# Nanobody substitutions against a helical face of arsenate reductase

An arginine ends the chain of this Actinomycetes arsenate reductase, placing a positive side chain beside a run of backbone oxygens at the edge of a largely helical binding site.

Target sequence: MDIDATFLPSSCTLPTAERPLRLAEFADLFARSASGPVRVSPTRLRLTLDDDPVVLATARDLAGRESACCSFFTFDFGDGGALTVDVPPAQATVLDGLERLAR

Starting nanobody: QGQLVESGGGLVQPGGSLRLSCADAGSFFGVLLMGWYRQAPGKERELVARITIYGVIRYADFVKGRFTISRDNAKSTLYLQMNSLKPEDTAMYYCAKVVWEGQYLVEDYWGQGTRVTVSA

Predicted structure:
């Protein structure tokens, strides 16, 4: 890998140039469906997506692709469109970014 | 970087219209979304409308079809057309952009605001 490990988590393989595009996909998802993000802790963000099969399928696909390249994410889909995102303490700033996209 | 300048606010009667503009003199690189937020005295700042770089739009529930957000990329300008204005729309209106600044670092940048007053 050409990138110094100190700039990328050891478990994340998404090229840097693609990161803003992935974040834009999250922004699109949240613009269509999310309401009222709740920052539960430095490592936990909770969202409510529209309880709509198309929205939830899109969210699961996006979460799956993100987890595949950046394994520090835990996405949990609950009842009624609930979505919880957890990261280890070292990646707490990742949730800052997602929270700003959902506000 | 944070050079967002709002204009178009003013005093208007209930039922009237205003068009807010937000000029962005900063870099477009990394911008993920732009939006309009408002803050009435004694209240918290709240979302009015936002638009992503792919054009996906979200409105706050209180908008109820009265406002329209749009963006002119050639002019680097964000607009908010406000129709059927009500006294409860009286607030300072802020333009904001959310920008990717590397890795997962995302920052927001705010304008100084433009005042909208709706009164009989």
């Amino acid at each position: 890998m050409d990138i110094d490990a100190t700039f990328l988590p050891s478990s994340c393989t998404l090229p840097t140039a693609e990161r803003p595009l992935r974040l834009a996909e999250f922004a699109d998802l949240f613009a269509r469906s999310a309401s009222g993000p709740v920052r539960v802790s430095p490592t936990r963000l909770r969202l409510t997506l529209d309880d709509d099969p198309v929205v939830l399928a899109t969210a699961r696909d996006l979460a799956g692709r993100e987890s595949a390249c950046c394994s520090f994410f835990t996405f949990d889909f609950g009842d009624g469109g609930a979505l919880t995102v957890d990261v280890p303490p070292a990646q707490a700033t990742v949730l800052d970014g997602l929270e700003r996209l959902a506000r | 970087q944070g050079q967002l300048v709002e204009s178009g606010g003013g005093l208007v009667q209930p039922g009237g219209s205003l068009r807010l503009s937000c000029a962005d003199a900063g870099s477009f690189f990394g911008v993920l979304l732009m939006g309009w937020y408002r803050q009435a005295p004694g209240k918290e700042r709240e979302l009015v409308a936002r638009i992503t770089i792919y054009g996906v739009i979200r409105y706050a529930d209180f908008v109820k079809g009265r406002f329209t957000i749009s963006r002119d990329n050639a002019k680097s300008t964000l607009y908010l057309q406000m129709n059927s204005l009500k006294p409860e729309d009286t607030a300072m209106y802020y333009c904001a952009k959310v920008v990717w600044e590397g890795q997962y670092l995302v920052e927001d940048y705010w304008g100084q605001g433009t005042r909208v007053t709706v009164s009989a």

All structures and outcomes here are computed, and none has been tested experimentally. Numbering is sequential along each chain, not by an antibody scheme.

Initially, CDR1 rests on target Leu23, Ala24 and Leu101, CDR2 reaches Asp28 and the terminal Arg103, and CDR3 spans Arg19 and Arg100. Each step modifies the parent, meaning the best design so far.

## 1. W100Y

With W100Y in CDR3, predicted affinity increases, and the variant becomes the parent. Tyrosine keeps the tryptophan's packing against target Arg19, Pro20 and Leu23 but gives up Thr16. Binder Tyr104 also loses its hydrogen bond to Arg19 and its contact with Phe73. These losses do not explain the gain.

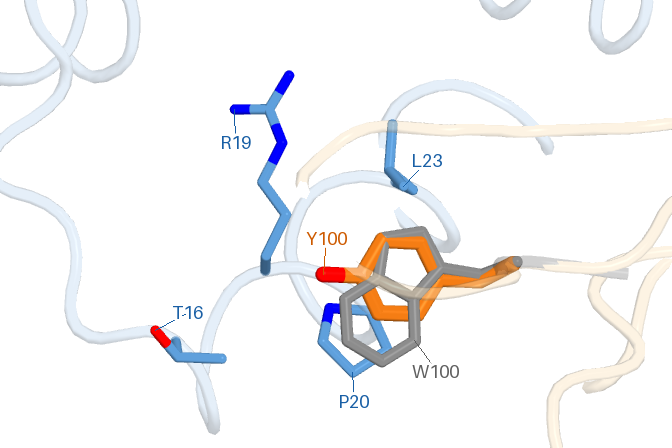
W100Y, with the old side chain gray, the new one orange, and target Thr16, Arg19, Pro20 and Leu23 blue. In every panel, a dashed line is a polar contact in that particular model; some don't hold up in repeat predictions, and the text doesn't count them.

## 2. R58G, Y104I, V106T

Together, R58G, Y104I and V106T are predicted to be severely damaging, and the nanobody cannot be placed reliably. In the parent, Arg58 lies against target Ala31, Tyr104 against Cys12 and Arg19, and Val106 against Leu23 and Gly97. Losing a long side chain, removing a ring and adding polarity could each contribute.

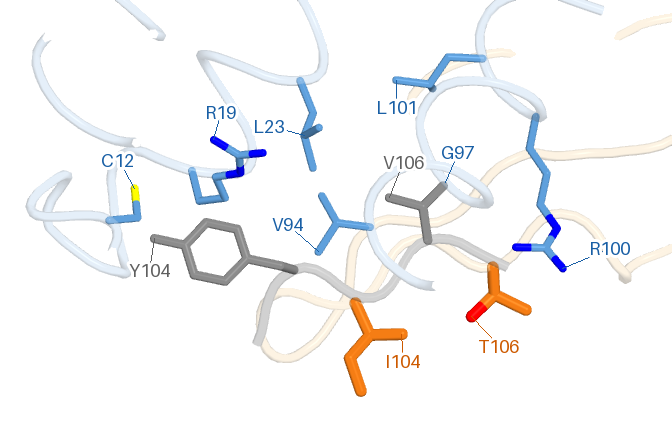
Y104I and V106T overlaid on the parent's pose, near target Cys12, Arg19, Leu23 and Gly97.

## 3. R58H

R58H in CDR2 is computed to be unfavorable. Histidine still meets target Ala31, but binder Arg50 loses its hydrogen bond to the backbone of target Leu101. The shorter, mostly neutral ring may suit this edge less well, despite extra packing by CDR3.

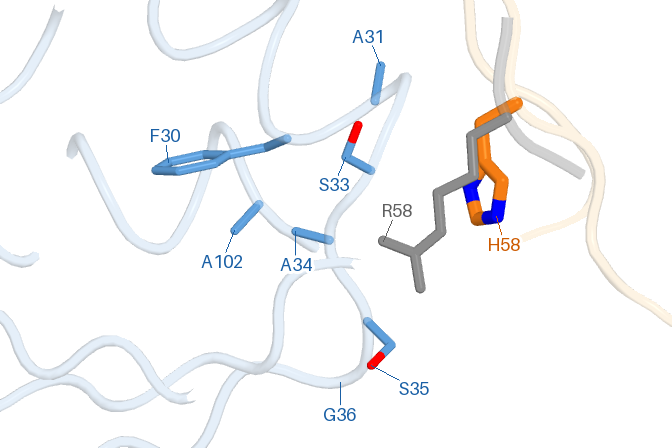
R58H beside target Ala31, Ser33 and Ala34.

## 4. F28G, Y100P, D108E

On combining F28G, Y100P and D108E, predicted affinity decreases sharply. Proline only grazes target Leu23, where tyrosine also covers Arg19 and Pro20, and it may constrain CDR3. Binder Glu108 keeps the salt bridge to target Arg100 and adds one to Arg103, while position 28 makes no lasting contact either way. Lost aromatic packing is a plausible cause, though not isolated.

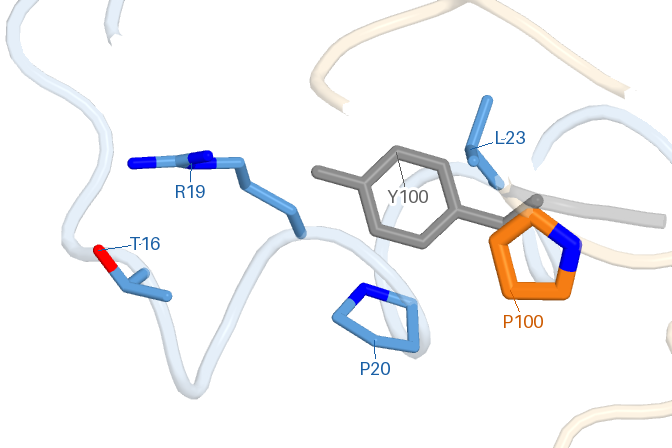
Y100P beside target Arg19, Pro20 and Leu23.

## 5. Y100L, L105H, E107A

The set Y100L, L105H and E107A is computed to be strongly unfavorable. Binder Leu100 touches the same residues as tyrosine, and His105 loses only a glancing contact with target Thr93. Ala107, however, cannot keep glutamate's salt bridge to target Arg100, and binder Val106 loses its backbone hydrogen bond there too. That arginine's missing partners may account for much of the cost.

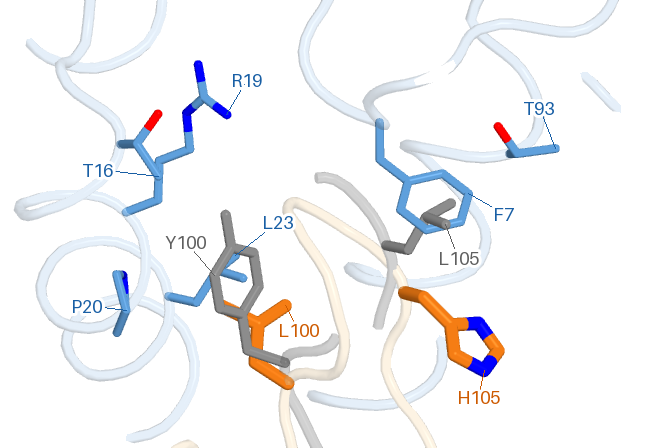
Y100L and L105H with target Arg19, Pro20, Leu23 and Thr93.

## 6. I53L, R58T

Pairing I53L with R58T decreases predicted affinity. Binder Leu53 sits more fully on target Ala24, and Thr58 replaces packing on Ala31 with a hydrogen bond to its backbone. The contacts offer no clear explanation, although, as in step 3, binder Arg58 is gone.

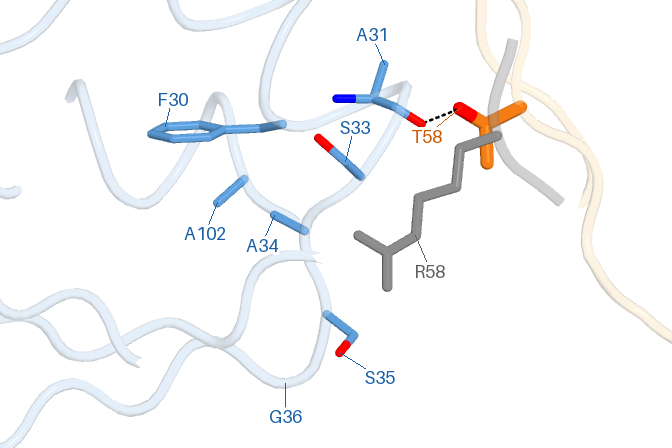
R58T beside target Ala31, Ser33 and Ala34.

## 7. Y100A, D108E

Y100A with D108E is predicted to be damaging. Alanine leaves target Arg19 and Pro20 and scarcely reaches Leu23, while binder Glu108 moves its salt bridge from target Arg100 to Arg103. A methyl group probably covers this helix poorly, but D108E is also present in step 4 and may share the blame.

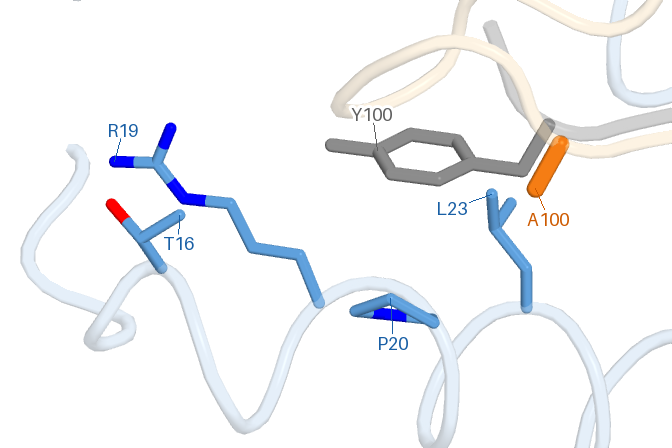
Y100A beside target Arg19, Pro20 and Leu23.

## 8. L32V, L33I, V106D

Predicted affinity decreases greatly with L32V, L33I and V106D, and no dependable binding mode emerges. Both parent leucines touch target Leu101, and their β-branched replacements may fit it poorly. Aspartate would also bring a charge against target Leu23 and Gly97, where shedding water is likely costly.

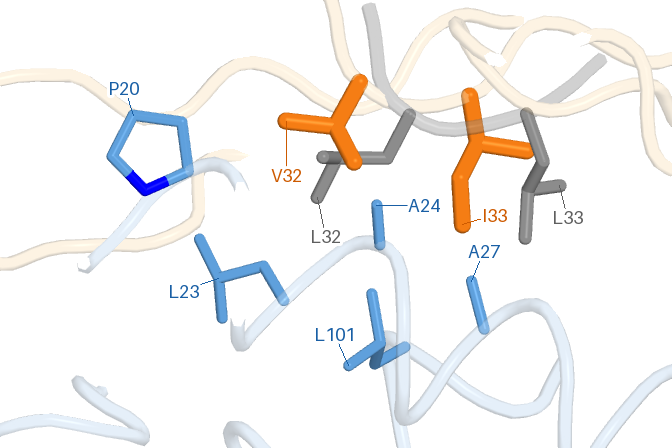
L32V and L33I with target Leu23, Ala24 and Leu101.

## 9. L32F, Y54T, V106W

L32F, Y54T and V106W are jointly computed to be highly unfavorable, leaving the complex's geometry uncertain. The parent's Leu32 and Val106 both meet target Leu23, where larger rings may crowd. Threonine also removes the ring that lies over target Ala24 and Asp28.

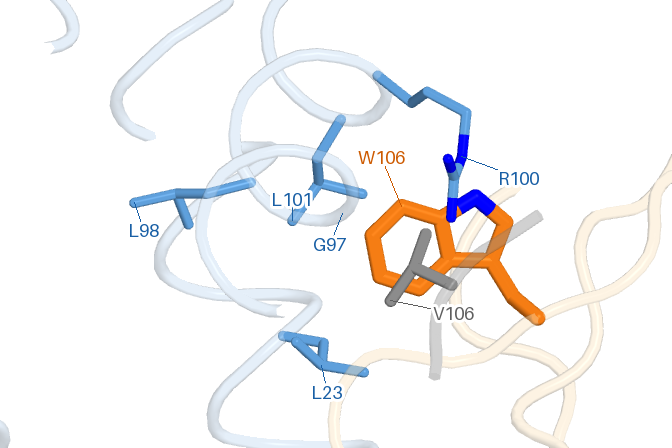
V106W among target Leu23, Gly97, Arg100 and Leu101.

## 10. V56F

V56F alone is predicted to be very damaging. This CDR2 side chain stays on target Asp28 but exchanges Ala31 for Arg32. Contacts gained elsewhere, including binder Val98 on target Leu101, do not compensate, suggesting that compact valine fits this helix better.

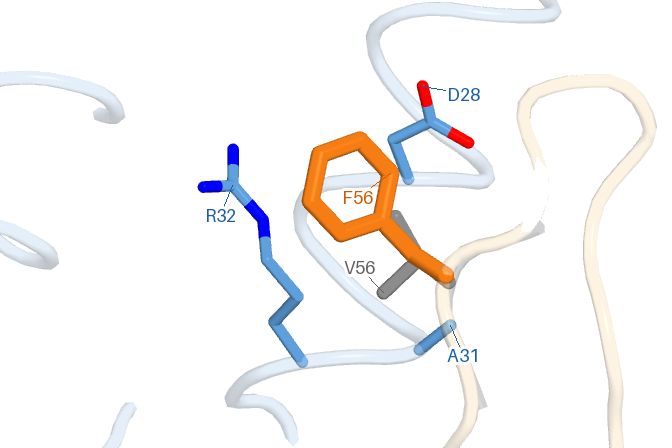
V56F against target Asp28, Ala31 and Arg32.

## 11. L32F, Y54K

With L32F and Y54K, predicted affinity decreases steeply, and the nanobody has no convincing placement. Lysine could in principle pair with target Asp28, which the parent's tyrosine touches. Suspicion therefore falls on binder Phe32, shared with step 9, though it is never tested alone.

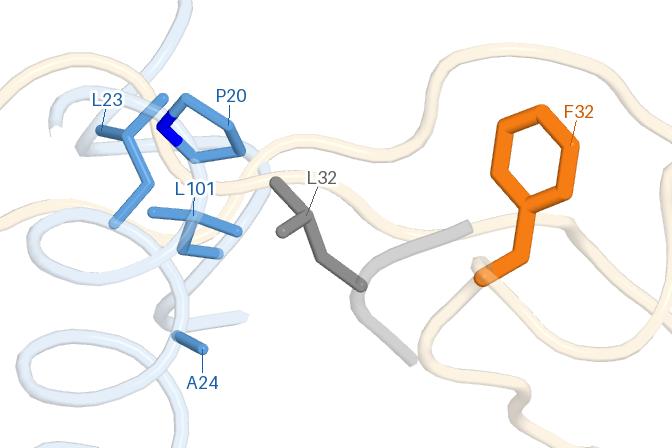
L32F overlaid on the parent's pose, near target Leu23, Ala24 and Leu101.

## 12. Y104I, V106Q

The CDR3 pair Y104I and V106Q is computed to be very unfavorable, again without a trustworthy docked structure. Isoleucine removes the ring beside target Cys12 and Arg19, and glutamine brings an amide toward Leu23. Either could spoil the packing.

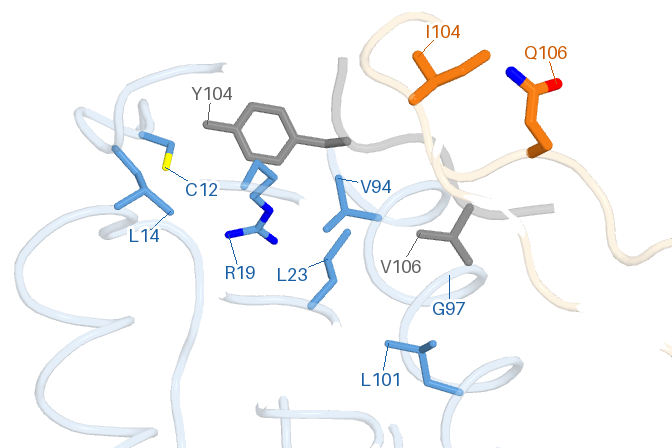
Y104I and V106Q overlaid on the parent's pose, near target Cys12, Arg19, Leu23 and Gly97.

## 13. Y54R, Y104F

Y54R with Y104F is predicted to be advantageous, and both carry forward. Binder Arg54 retains target Ala24, reaches Glu25 and forms a salt bridge with Asp28, complementing an acidic patch. Binder Phe104 keeps Cys12 and Arg19 and adds target Phe72 and Val94, nonpolar neighbors that may prefer a ring without a hydroxyl. The two contributions cannot be separated.

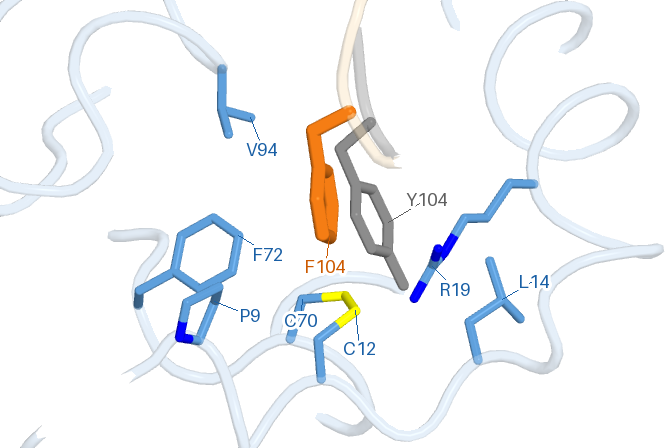
Y104F among target Cys12, Arg19, Phe72 and Val94.

## 14. L33K, R50L, Y100W

Predicted affinity increases with L33K, R50L and Y100W, giving a new parent. Binder Arg50's hydrogen bonds to the target's terminal backbone disappear, but Lys33 takes up a similar role at Leu101 and Arg103, while Leu50 settles on target Ala31. Tryptophan regains target Thr16. Since tyrosine is preferred in step 1, the gain need not come from tryptophan.

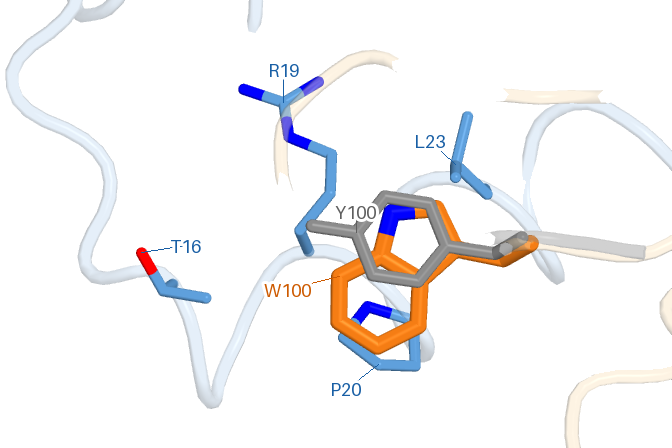
Y100W beside target Thr16, Arg19, Pro20 and Leu23.

## 15. K33F

K33F in CDR1 is predicted to be severely damaging. Phenylalanine preserves packing on target Leu101 but cannot donate lysine's hydrogen bonds to the backbone of Leu101 and Arg103. Binder Arg58 also loses a salt bridge to target Asp50. With binder Arg50 already gone, a donor here appears important.

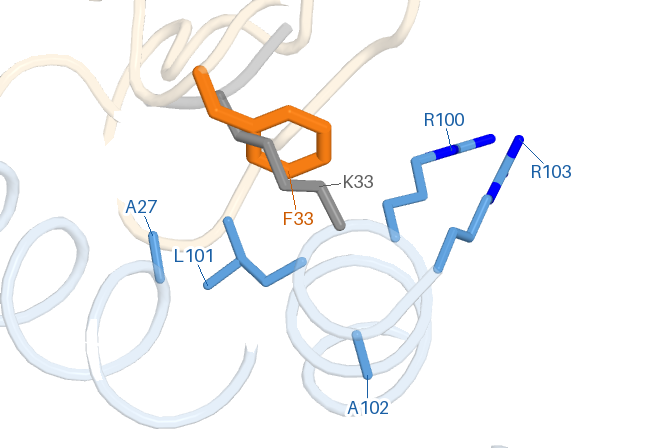
K33F beside target Leu101, Ala102 and Arg103.

## 16. R58L

The substitution R58L is computed to be strongly unfavorable. Leucine still touches target Ala31 but forfeits hydrogen bonds to the backbone of Ala31 and Ser33, along with the Asp50 salt bridge. Arginine's reach and charged tip seem to matter beyond simple packing.

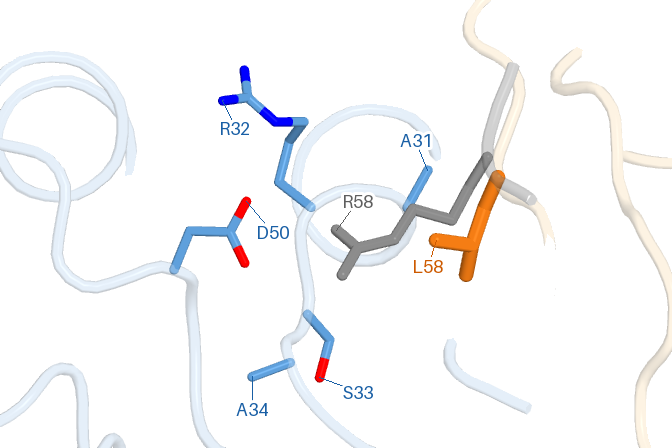
R58L with target Ala31, Ser33 and Asp50.

## What the target wants

The best design comes from step 14, with predicted affinity far above the start. Its net substitutions are L33K, R50L, Y54R and Y104F.

Final sequence: QGQLVESGGGLVQPGGSLRLSCADAGSFFGVLKMGWYRQAPGKERELVALITIRGVIRYADFVKGRFTISRDNAKSTLYLQMNSLKPEDTAMYYCAKVVWEGQFLVEDYWGQGTRVTVSA

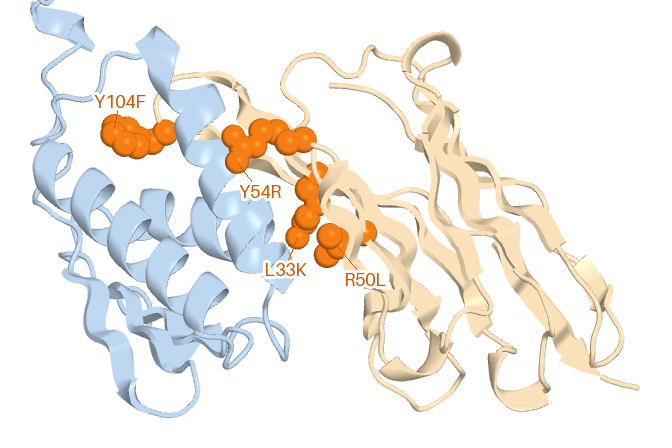
The final complex, with the target pale blue, the binder pale orange and side chains that differ from the start as orange spheres.

The predictions favor nonpolar packing bordered by complementary charges. On the binder, that means modest aliphatic side chains at 32, 56 and 106, an aromatic at 100 over target Arg19, Pro20 and Leu23, and phenylalanine at 104 near target Phe72 and Val94.

Around these, they favor binder Arg54 facing Asp28, Arg58 reaching the target backbone and Asp50, and acidic residues at 107 and 108 facing target Arg100. The target's terminal backbone is best served by a hydrogen-bond donor, here binder Lys33 accompanied by Leu50.

Single substitutions argue against phenylalanine at binder position 56, histidine or leucine at 58, and losing the donor at 33. Combined substitutions suggest, less directly, avoiding bulk at 32, polar or large residues at 106, and loss of the rings at 100 and 104.